Side-chain swaps in a minibinder against a Boletales helitron helicase-like domain

The target was a helitron helicase-like domain-containing protein from Boletales.

Target sequence: MEHIARWKAIPEQTVIATGTNIYIPQIIYQPYTEADRVRYIEKANLKEPILFVTSHPDQWGVSLDDALKAKLRDLHGRDDHMFEDCGPSVSIRLQWPGYRSWTKQIPTMDFKSPKCPITKAKLAKNVANCVKRFIEEKGPGRMEMEGDRSWRVGPRYIRLEDLMLVSLHHISKGSWQPQLRLRTPLSEILQRRTPHVPPPGI

Starting minibinder: MNKEVAIKILKKFLKDLKKAKSWKELFLALEQFFDDLQKNELPEVYDFFDEQVYDIGEKIKDVADQINELIKRVEEYIKELEQ

The two are predicted to dock like this:
């Protein structure tokens, strides 16, 4: 339950700072069976979330586009090693509204000589690449499930360039889930649709 | 779910597990399995195995790290004897 409180606290705290932070409203991942929830959540000793905070300017979150381009000079703790006590890879989970559960593994080690844990900057890049892959895979199609169509991804909808990575949360033993916020106002994103044909109804 | 694709991926994973002779081969087999499941949109299979496989991978990495530490200690000891 502590990890749920940590997840919920991020949107609450950042709303105070800007008043315009709109988060992608994800459901927190959990294993399907009660036995697996006990084993991989309750008994897993889940870690504190990893926070992505910058200076110059001071802000909560890094642009996913900047993370992909390694433009993270002002990221606090950018060269800190992540996942030192983890297995060789972790799952990044996206529970995007209107889409099926999506996951991809990222490595916890760099293949440099000598091998070392990935840095926070490299982690941000890997998470950004996961979100990029998700948008590329789902963008050509319609949303997979009923829901608020405001969260649709694609070239005329939410793009990678619209997104900020705020935090990465340890939500089960092998799984981490990012809190993502919009840097582009949702009203501006909704105006991208051309021709003006409403999406199929909810 | 496409059961035929799922069975093919599971059989490949099983083969890779049975033939792996090193920690590296085992880690590659684990990585490939989840990549195949993600690419083929098999989240039910992914979810069934991923936490257990993560657990196994963590233990294997711990053992591999201890072996690497032993290698370093042996190399240092040989150097001392050669002086």
């Amino acid at each position: 339950m502590e990890h749920i409180a940590r997840w919920k606290a991020i949107p609450e705290q950042t709303v105070i700072a800007t008043g315009t932070n709109i988060y992608i409203p994800q459901i927190i991942y959990q294993p399907y069976t009660e036995a697996d929830r006990v084993r991989y959540i309750e008994k897993a000793n889940l870690k504190e979330p990893i926070l992505f905070v910058t200076s110059h300017p001071d802000q909560w979150g890094v642009s996913l586009d900047d993370a992909l381009k390694a433009k993270l000079r002002d990221l606090h703790g950018r060269d800190d090693h992540m996942f030192e006590d983890c297995g060789p890879s972790v799952s990044i989970r996206l529970q995007w509204p209107g889409y099926r559960s999506w996951t991809k593994q990222i490595p916890t080690m760099d293949f440099k000589s000598p091998k070392c844990p990935i840095t926070k900057a490299k982690l941000a890049k890997n998470v950004a690449n996961c979100v990029k892959r998700f948008i590329e895979e789902k963008g050509p199609g319609r949303m997979e499930m009923e829901g608020d169509r405001s969260w649709r991804v694609g070239p005329r909808y939410i793009r990678l360039e619209d997104l900020m990575l705020v935090s990465l949360h340890h939500i089960s033993k092998g799984s981490w889930q990012p809190q993502l916020r919009l840097r582009t106002p949702l009203s501006e994103i909704l105006q991208r649709r051309t021709p003006h044909v409403p999406p199929p109804g909810i | 779910m496409n059961k035929e694709v799922a069975i093919k991926i599971l059989k490949k994973f099983l083969k890779d597990l049975k033939k792996a002779k090193s920690w590296k081969e085992l880690f590659l087999a684990l990585e490939q399995f989840f990549d195949d499941l993600q690419k083929n949109e098999l989240p039910e299979v992914y979810d069934f195995f991923d936490e257990q496989v993560y657990d196994i991978g963590e233990k294997i990495k711990d053992v591999a790290d201890q072996i690497n530490e032993l290698i370093k200690r042996v190399e240092e000891y040989i150097k001392e004897l050669e002086q």

All structures and binding effects described here were predicted by computation, and none was measured.

1. Y54Q+G57W left predicted binding essentially unchanged. The binder's Y54 had lain against target G87, S89, K173 and G174, with a hydrogen bond to the G87 backbone. Glutamine kept that bond, added one to S89 and still touched K173 and G174. Binder G57 had only grazed target P88, whereas tryptophan covered C86 through P88 and bonded to the C86 backbone. Elsewhere, binder W23 gained contacts, but E41 and E44 lost their salt bridges. Gains and losses may have cancelled, and the starting design remained the parent.

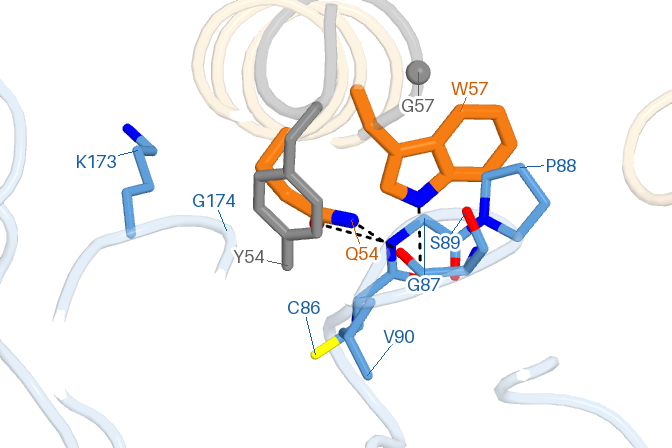
Y54Q+G57W beside target C86 through V90, K173 and G174, with old side chains in gray, new ones in orange and target residues in blue. These views use one predicted model apiece and draw its polar contacts as dashes; the discussion ignores those that don't recur across predictions.

2. With E41K+E58R, predicted affinity fell. In the parent, binder E41 formed a salt bridge with target K138, though it also sat near the like-charged E144. Binder E58 rested on target G87 and paired with K173. The mutant could not be placed reliably on the target, so its new contacts were unknown. Both swaps put a positive charge where a lysine had been the partner, but neither could be blamed individually.

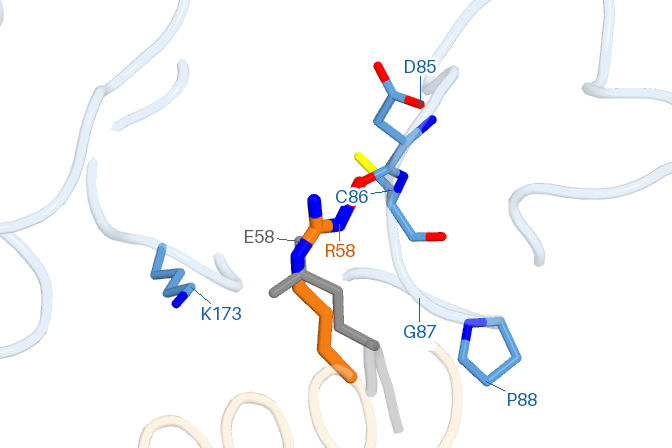
E58R with target D85 through P88 and K173.

3. E41D+E58D reduced predicted binding. Both binder positions stayed negative, but each side chain became one methylene shorter, and no dependable arrangement of the complex emerged. Shorter reach toward target K138 or K173 was one possible cause. Keeping the charges was not enough to preserve this parent's predicted interface.

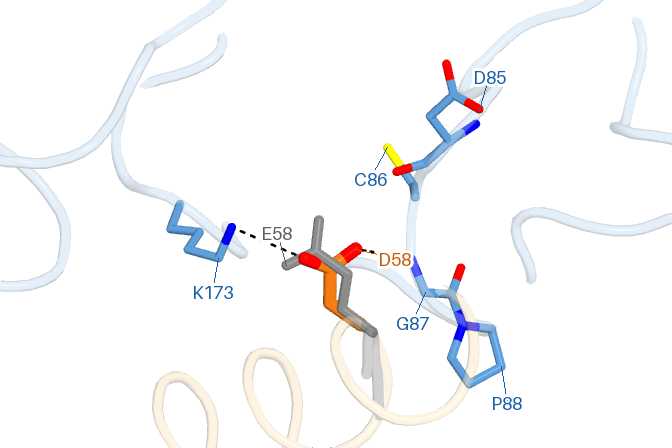
E58D near the target's D85 to P88 loop and K173.

4. Q38L+Q52W was predicted to destabilize the complex. Q38, on the binder's second helix, had made a hydrogen bond to target E137, which a leucine side chain cannot do. Q52, on the third helix, had only brushed target Y40, and tryptophan added considerable bulk there. The mutant's placement was too uncertain to distinguish a lost bond from crowding.

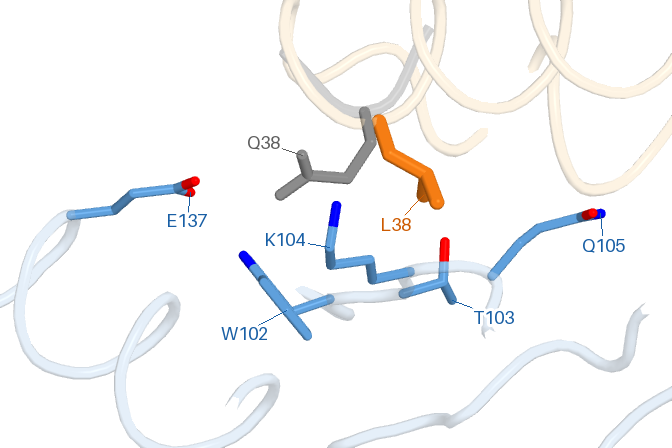
Q38L, overlaid on the parent's pose, with target W102 through Q105 and E137.

5. Predicted affinity dropped with P43V+D50Y. Both sites lay on the binder's third helix, where P43 leaned on target R100 and D50 formed a salt bridge with R93. The model found no convincing position for the mutant. Exchanging a small acid for a large neutral ring plausibly cost the pairing with R93, although removing the proline could also have altered the start of the helix.

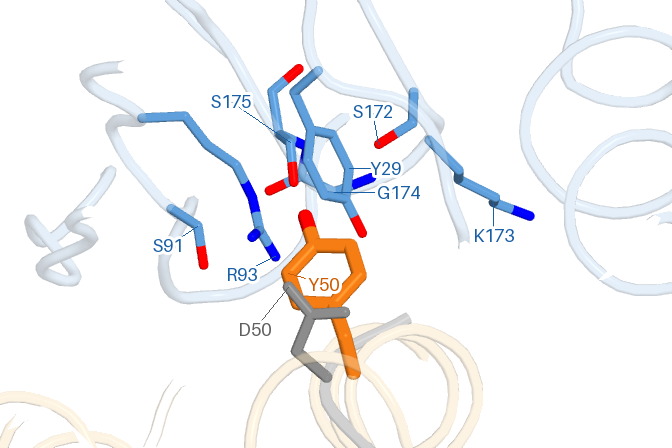
D50Y on the parent's pose, among target Y29, S91, R93 and S172 through S175.

6. D35W on its own reduced predicted binding. The binder's D35, on the second helix, had no persistent contact with the target, and the mutant gave no trustworthy complex, so the contacts did not explain the loss. An acid may simply have suited the neighborhood of target K104 better than a bulky indole did.

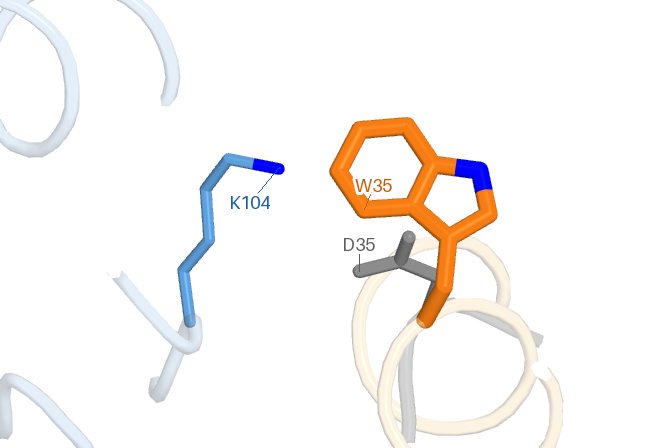
D35W and target K104, shown on the parent's pose.

7. For Q38D+D47A, predicted affinity fell. Aspartate at binder position 38 put a negative charge where glutamine had bonded to the acidic target residue E137. Alanine at 47 removed a carboxylate that had paired with target R93. Either change could have been costly, and the unresolved binding mode did not separate them.

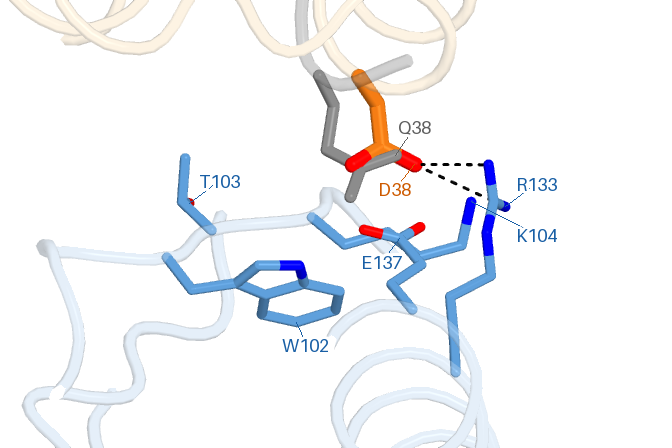
Q38D with target W102, T103, K104, R133 and E137.

8. The single swap F34I was predicted to destabilize the complex. From the binder's second helix, F34 had packed against Q105 on a target strand. How the isoleucine mutant would sit was unclear. Isoleucine is also hydrophobic, but it is shorter and branches close to the backbone, so the loss suggested that the reach or flat face of the ring mattered.

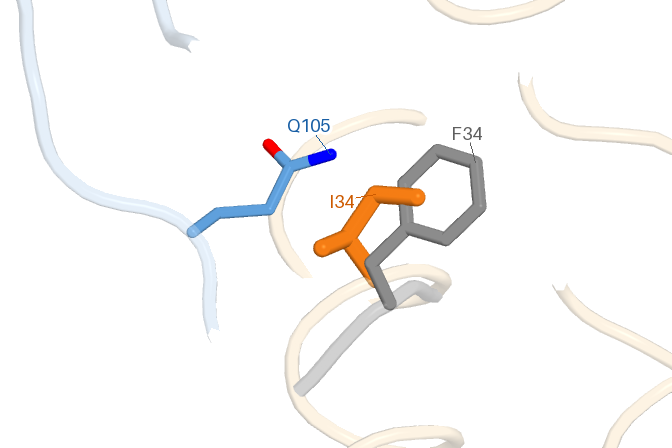
F34I facing target Q105, overlaid on the parent's pose.

9. E51W lowered predicted affinity. The binder's E51 had occupied a polar site, lying against target Y40 while hydrogen bonding to S172, S175 and the backbone of G174. No reliable complex was obtained with tryptophan. A large ring probably could not replace a carboxylate that accepted hydrogen bonds from several directions.

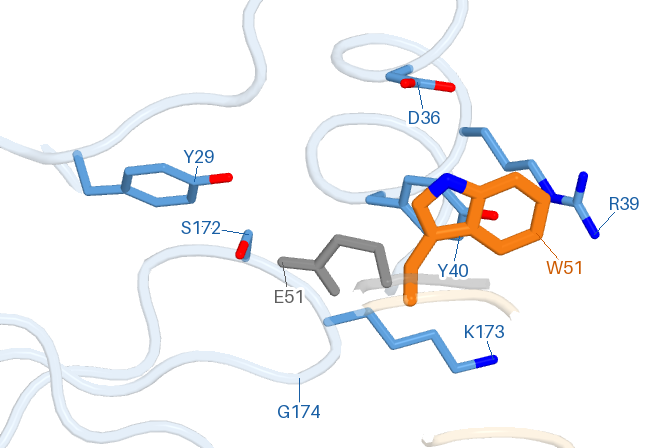
E51W on the parent's pose, with target Y29, D36, R39, Y40 and S172 through G174.

10. Predicted binding was reduced by K61D. From the loop after the binder's third helix, K61 had reached the backbone of target C86 with a hydrogen bond and lain along G87, P88 and M109. The mutant's position was poorly defined. Aspartate lacks both the long aliphatic stem and the donor group of lysine, and either loss might have mattered.

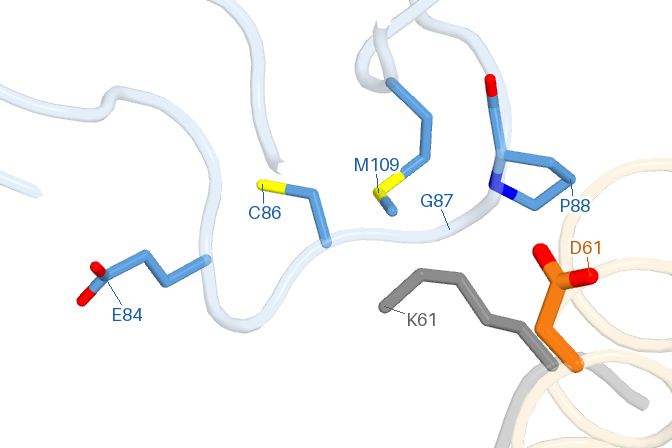
K61D on the parent's pose, beside target E84, C86, G87, P88 and M109.

11. With F34Q+D35E, predicted affinity again fell. The first swap replaced the binder ring that rested on target Q105 with a polar amide, and the second lengthened an acid that had no stable partner. No clear binding geometry resulted. The outcome agreed with F34I in suggesting a need for phenylalanine, though D35E might have contributed.

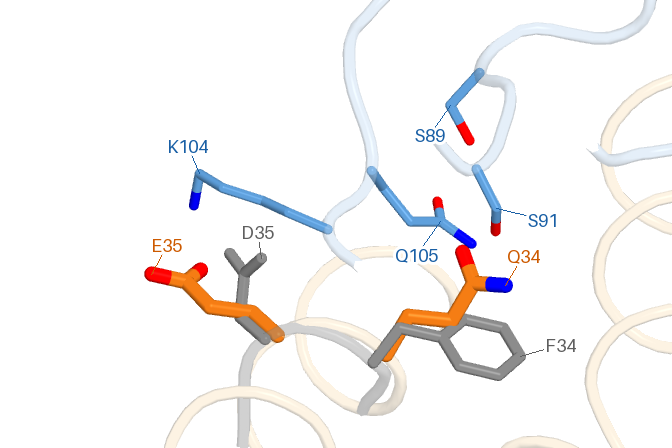
F34Q+D35E on the parent's pose, with target S89, S91, K104 and Q105.

12. Y54H+E58M was predicted to destabilize the complex. Histidine offered a smaller ring where binder Y54 had fitted between target G87 and G174, and methionine removed the charge that binder E58 had presented to K173. The mutant could not be positioned with confidence. Since glutamine at 54 had been tolerated alongside G57W, this result did not establish that tyrosine was indispensable.

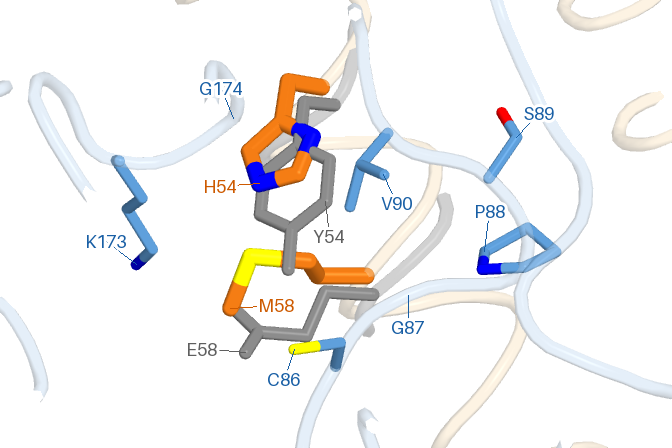
Y54H+E58M on the parent's pose, near target C86 through V90, K173 and G174.

13. Q38Y reduced predicted binding. Tyrosine can donate a hydrogen bond, as binder Q38 had done to target E137, but it holds its donor at the end of a longer, rigid ring. The modelled complex was again uncertain. Leucine and aspartate had also fared poorly here, each with a second swap, so the site seemed to favor a flexible, neutral amide.

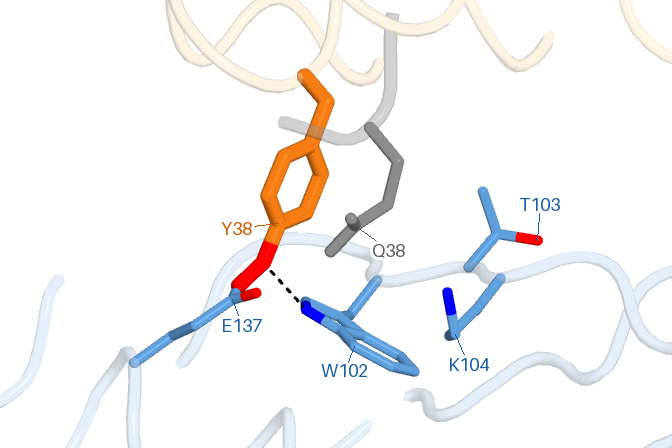
Q38Y with target W102, T103, K104 and E137.

14. Predicted affinity also fell with E51Y. The model did not settle on a placement, and the phenol presumably could not reproduce the bonds that binder E51 made to target S172, G174 and S175. Tryptophan and tyrosine had each now been tested alone here, and both argued against an aromatic side chain, despite the neighboring ring of target Y40.

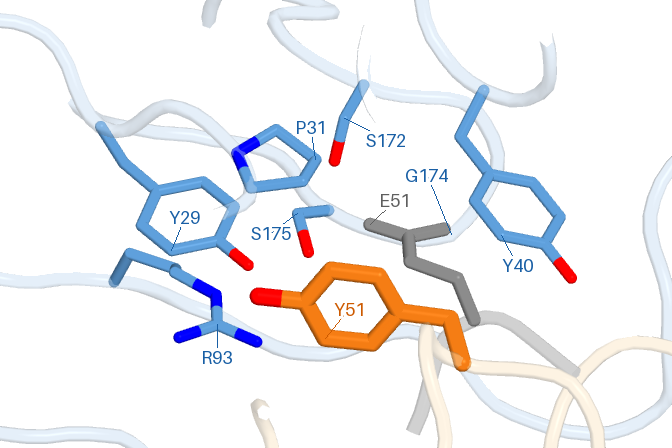
E51Y on the parent's pose, among target Y29, P31, Y40, R93, S172, G174 and S175.

15. D55E improved predicted binding. On the binder's third helix, D55 had formed a salt bridge with target K173. Glutamate still lay against K173, but now made its salt bridge with R39, and both packed against and hydrogen bonded to Y40. The extra methylene apparently let the same charge reach the target helix carrying those residues. This mutant became the parent.

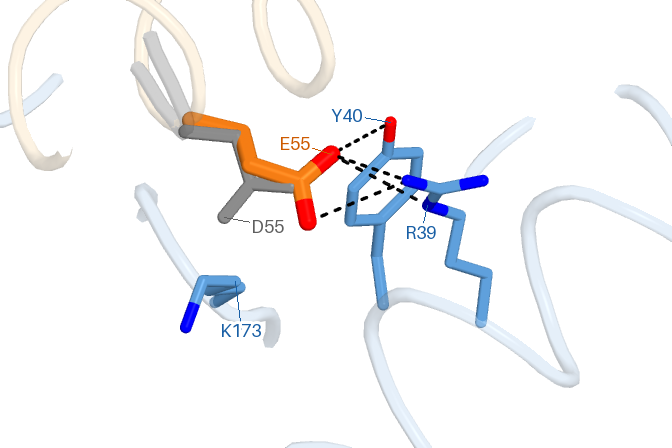
D55E with target R39, Y40 and K173.

16. With Q32K+E44Q, predicted affinity rose sharply. Binder position 32 had no lasting target contact before or after, and glutamine at 44 gave up the salt bridge that E44 had made with target R100. The binder shifted as a whole. Its E41 and P43 left R100 and its D47 stopped packing against Y29, while W23 settled onto target G87 and P88, and K24 onto F111. The gain may have come from this repositioning, but neither swap was tested alone and neither made a new contact to explain it. Both were kept, along with D55E, in the new parent.

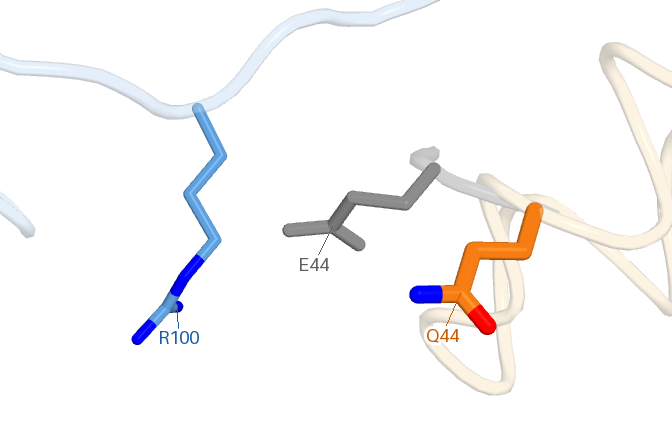
E44Q and target R100.

17. K61S was predicted to destabilize the complex severely. In this parent, binder K61 only packed against target C86, yet shortening it to serine left no credible binding mode. That modest contact did not readily explain so large a loss. Together with K61D, the result suggested that this loop position needed lysine's length or positive charge. The parent was retained.

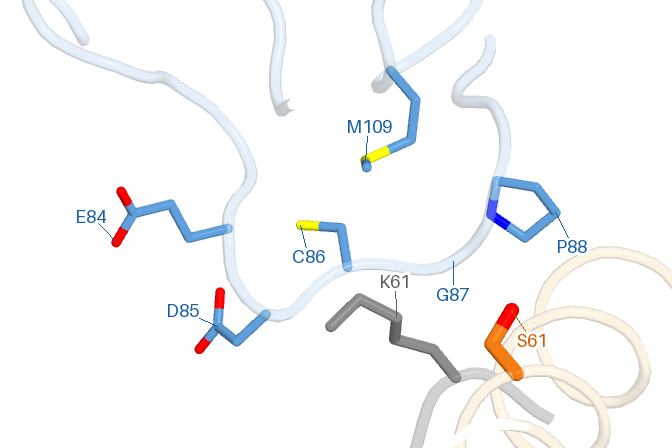
K61S beside target E84 through P88 and M109.

18. E58K+A64D greatly improved predicted binding. Binder E58 gave up its salt bridge with target K173, and the new lysine made only a glancing contact with D85. Position 64, on the binder's fourth helix, had no consistent target contact as either residue. Elsewhere, binder L30 gained packing on target P88, E31 on K104 and Q38 on T103, while W23 left G87, F27 left P88 and Q38 left W102. Lysine may have suited the acidic D85, but the contacts did not reveal which swap drove the gain. Arginine at 58 had fared poorly with a different partner swap and parent, so positive charge alone was no general explanation. This mutant was carried forward.

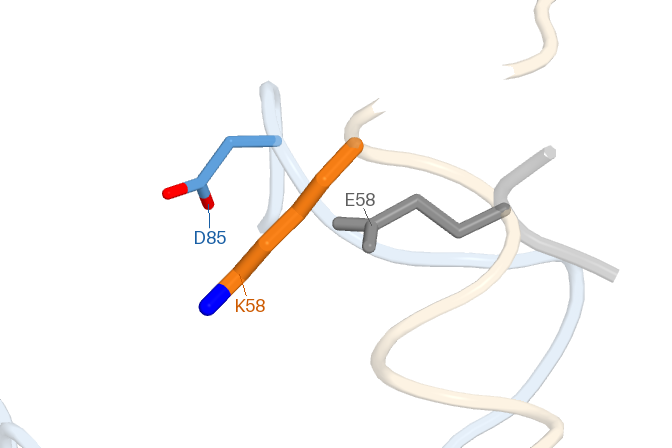
E58K near target D85, with the previous binder overlaid on the new pose.

The best design overall was mutant 18, which carried Q32K+E44Q+D55E+E58K+A64D. Its interface was confidently modelled, and its predicted binding was far better than that of the starting design.

Final minibinder: MNKEVAIKILKKFLKDLKKAKSWKELFLALEKFFDDLQKNELPQVYDFFDEQVYEIGKKIKDVDDQINELIKRVEEYIKELEQ

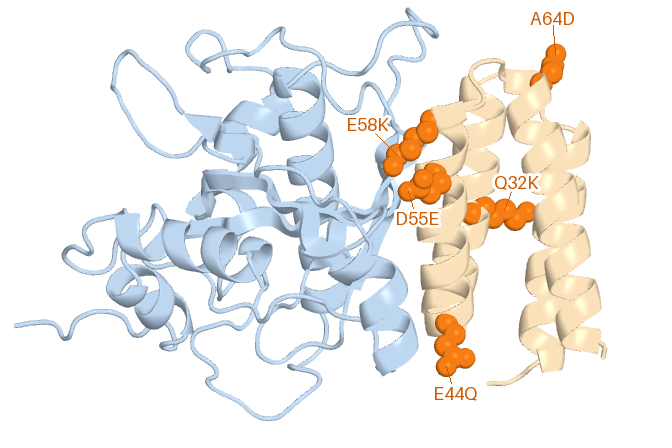
The whole final complex, with the target in pale blue, the binder in pale orange and side chains that differ from the start as orange spheres.

For this target, the predictions favored a binder with two complementary helical surfaces. The second helix supplied large hydrophobic side chains. Its W23, L26 and L30 gathered around target P88, with W23 also reaching M109, F111 and P114, while F27 covered Q105 through P107 and F34 rested on Q105. Beside them, the binder acids E31 and D35 paired with target K104, and Q38 bonded to the backbone of T103. Several of these residues were never swapped, so their support came from the modelled contacts alone.

The third helix supplied acids and tyrosines. Binder D47 and D50 paired with target R93, E51 with R39, and E55, in the final complex, with K173. At 55, glutamate was favored over aspartate. Binder Y46 hydrogen bonded to target S91, T103 and Q105, while Y54 lay against C86, H170 and G174.

The predictions favored keeping phenylalanine at binder position 34, glutamine at 38 and lysine at 61, and avoiding aromatic rings at 51 and tryptophan at 35. Removing the acids at 47 or 50 was also disfavored, though only in double mutants. Not every salt bridge needed preserving: the largest predicted gains came from paired swaps that gave up those of binder E44 and E58, as the second helix made new contacts with the target.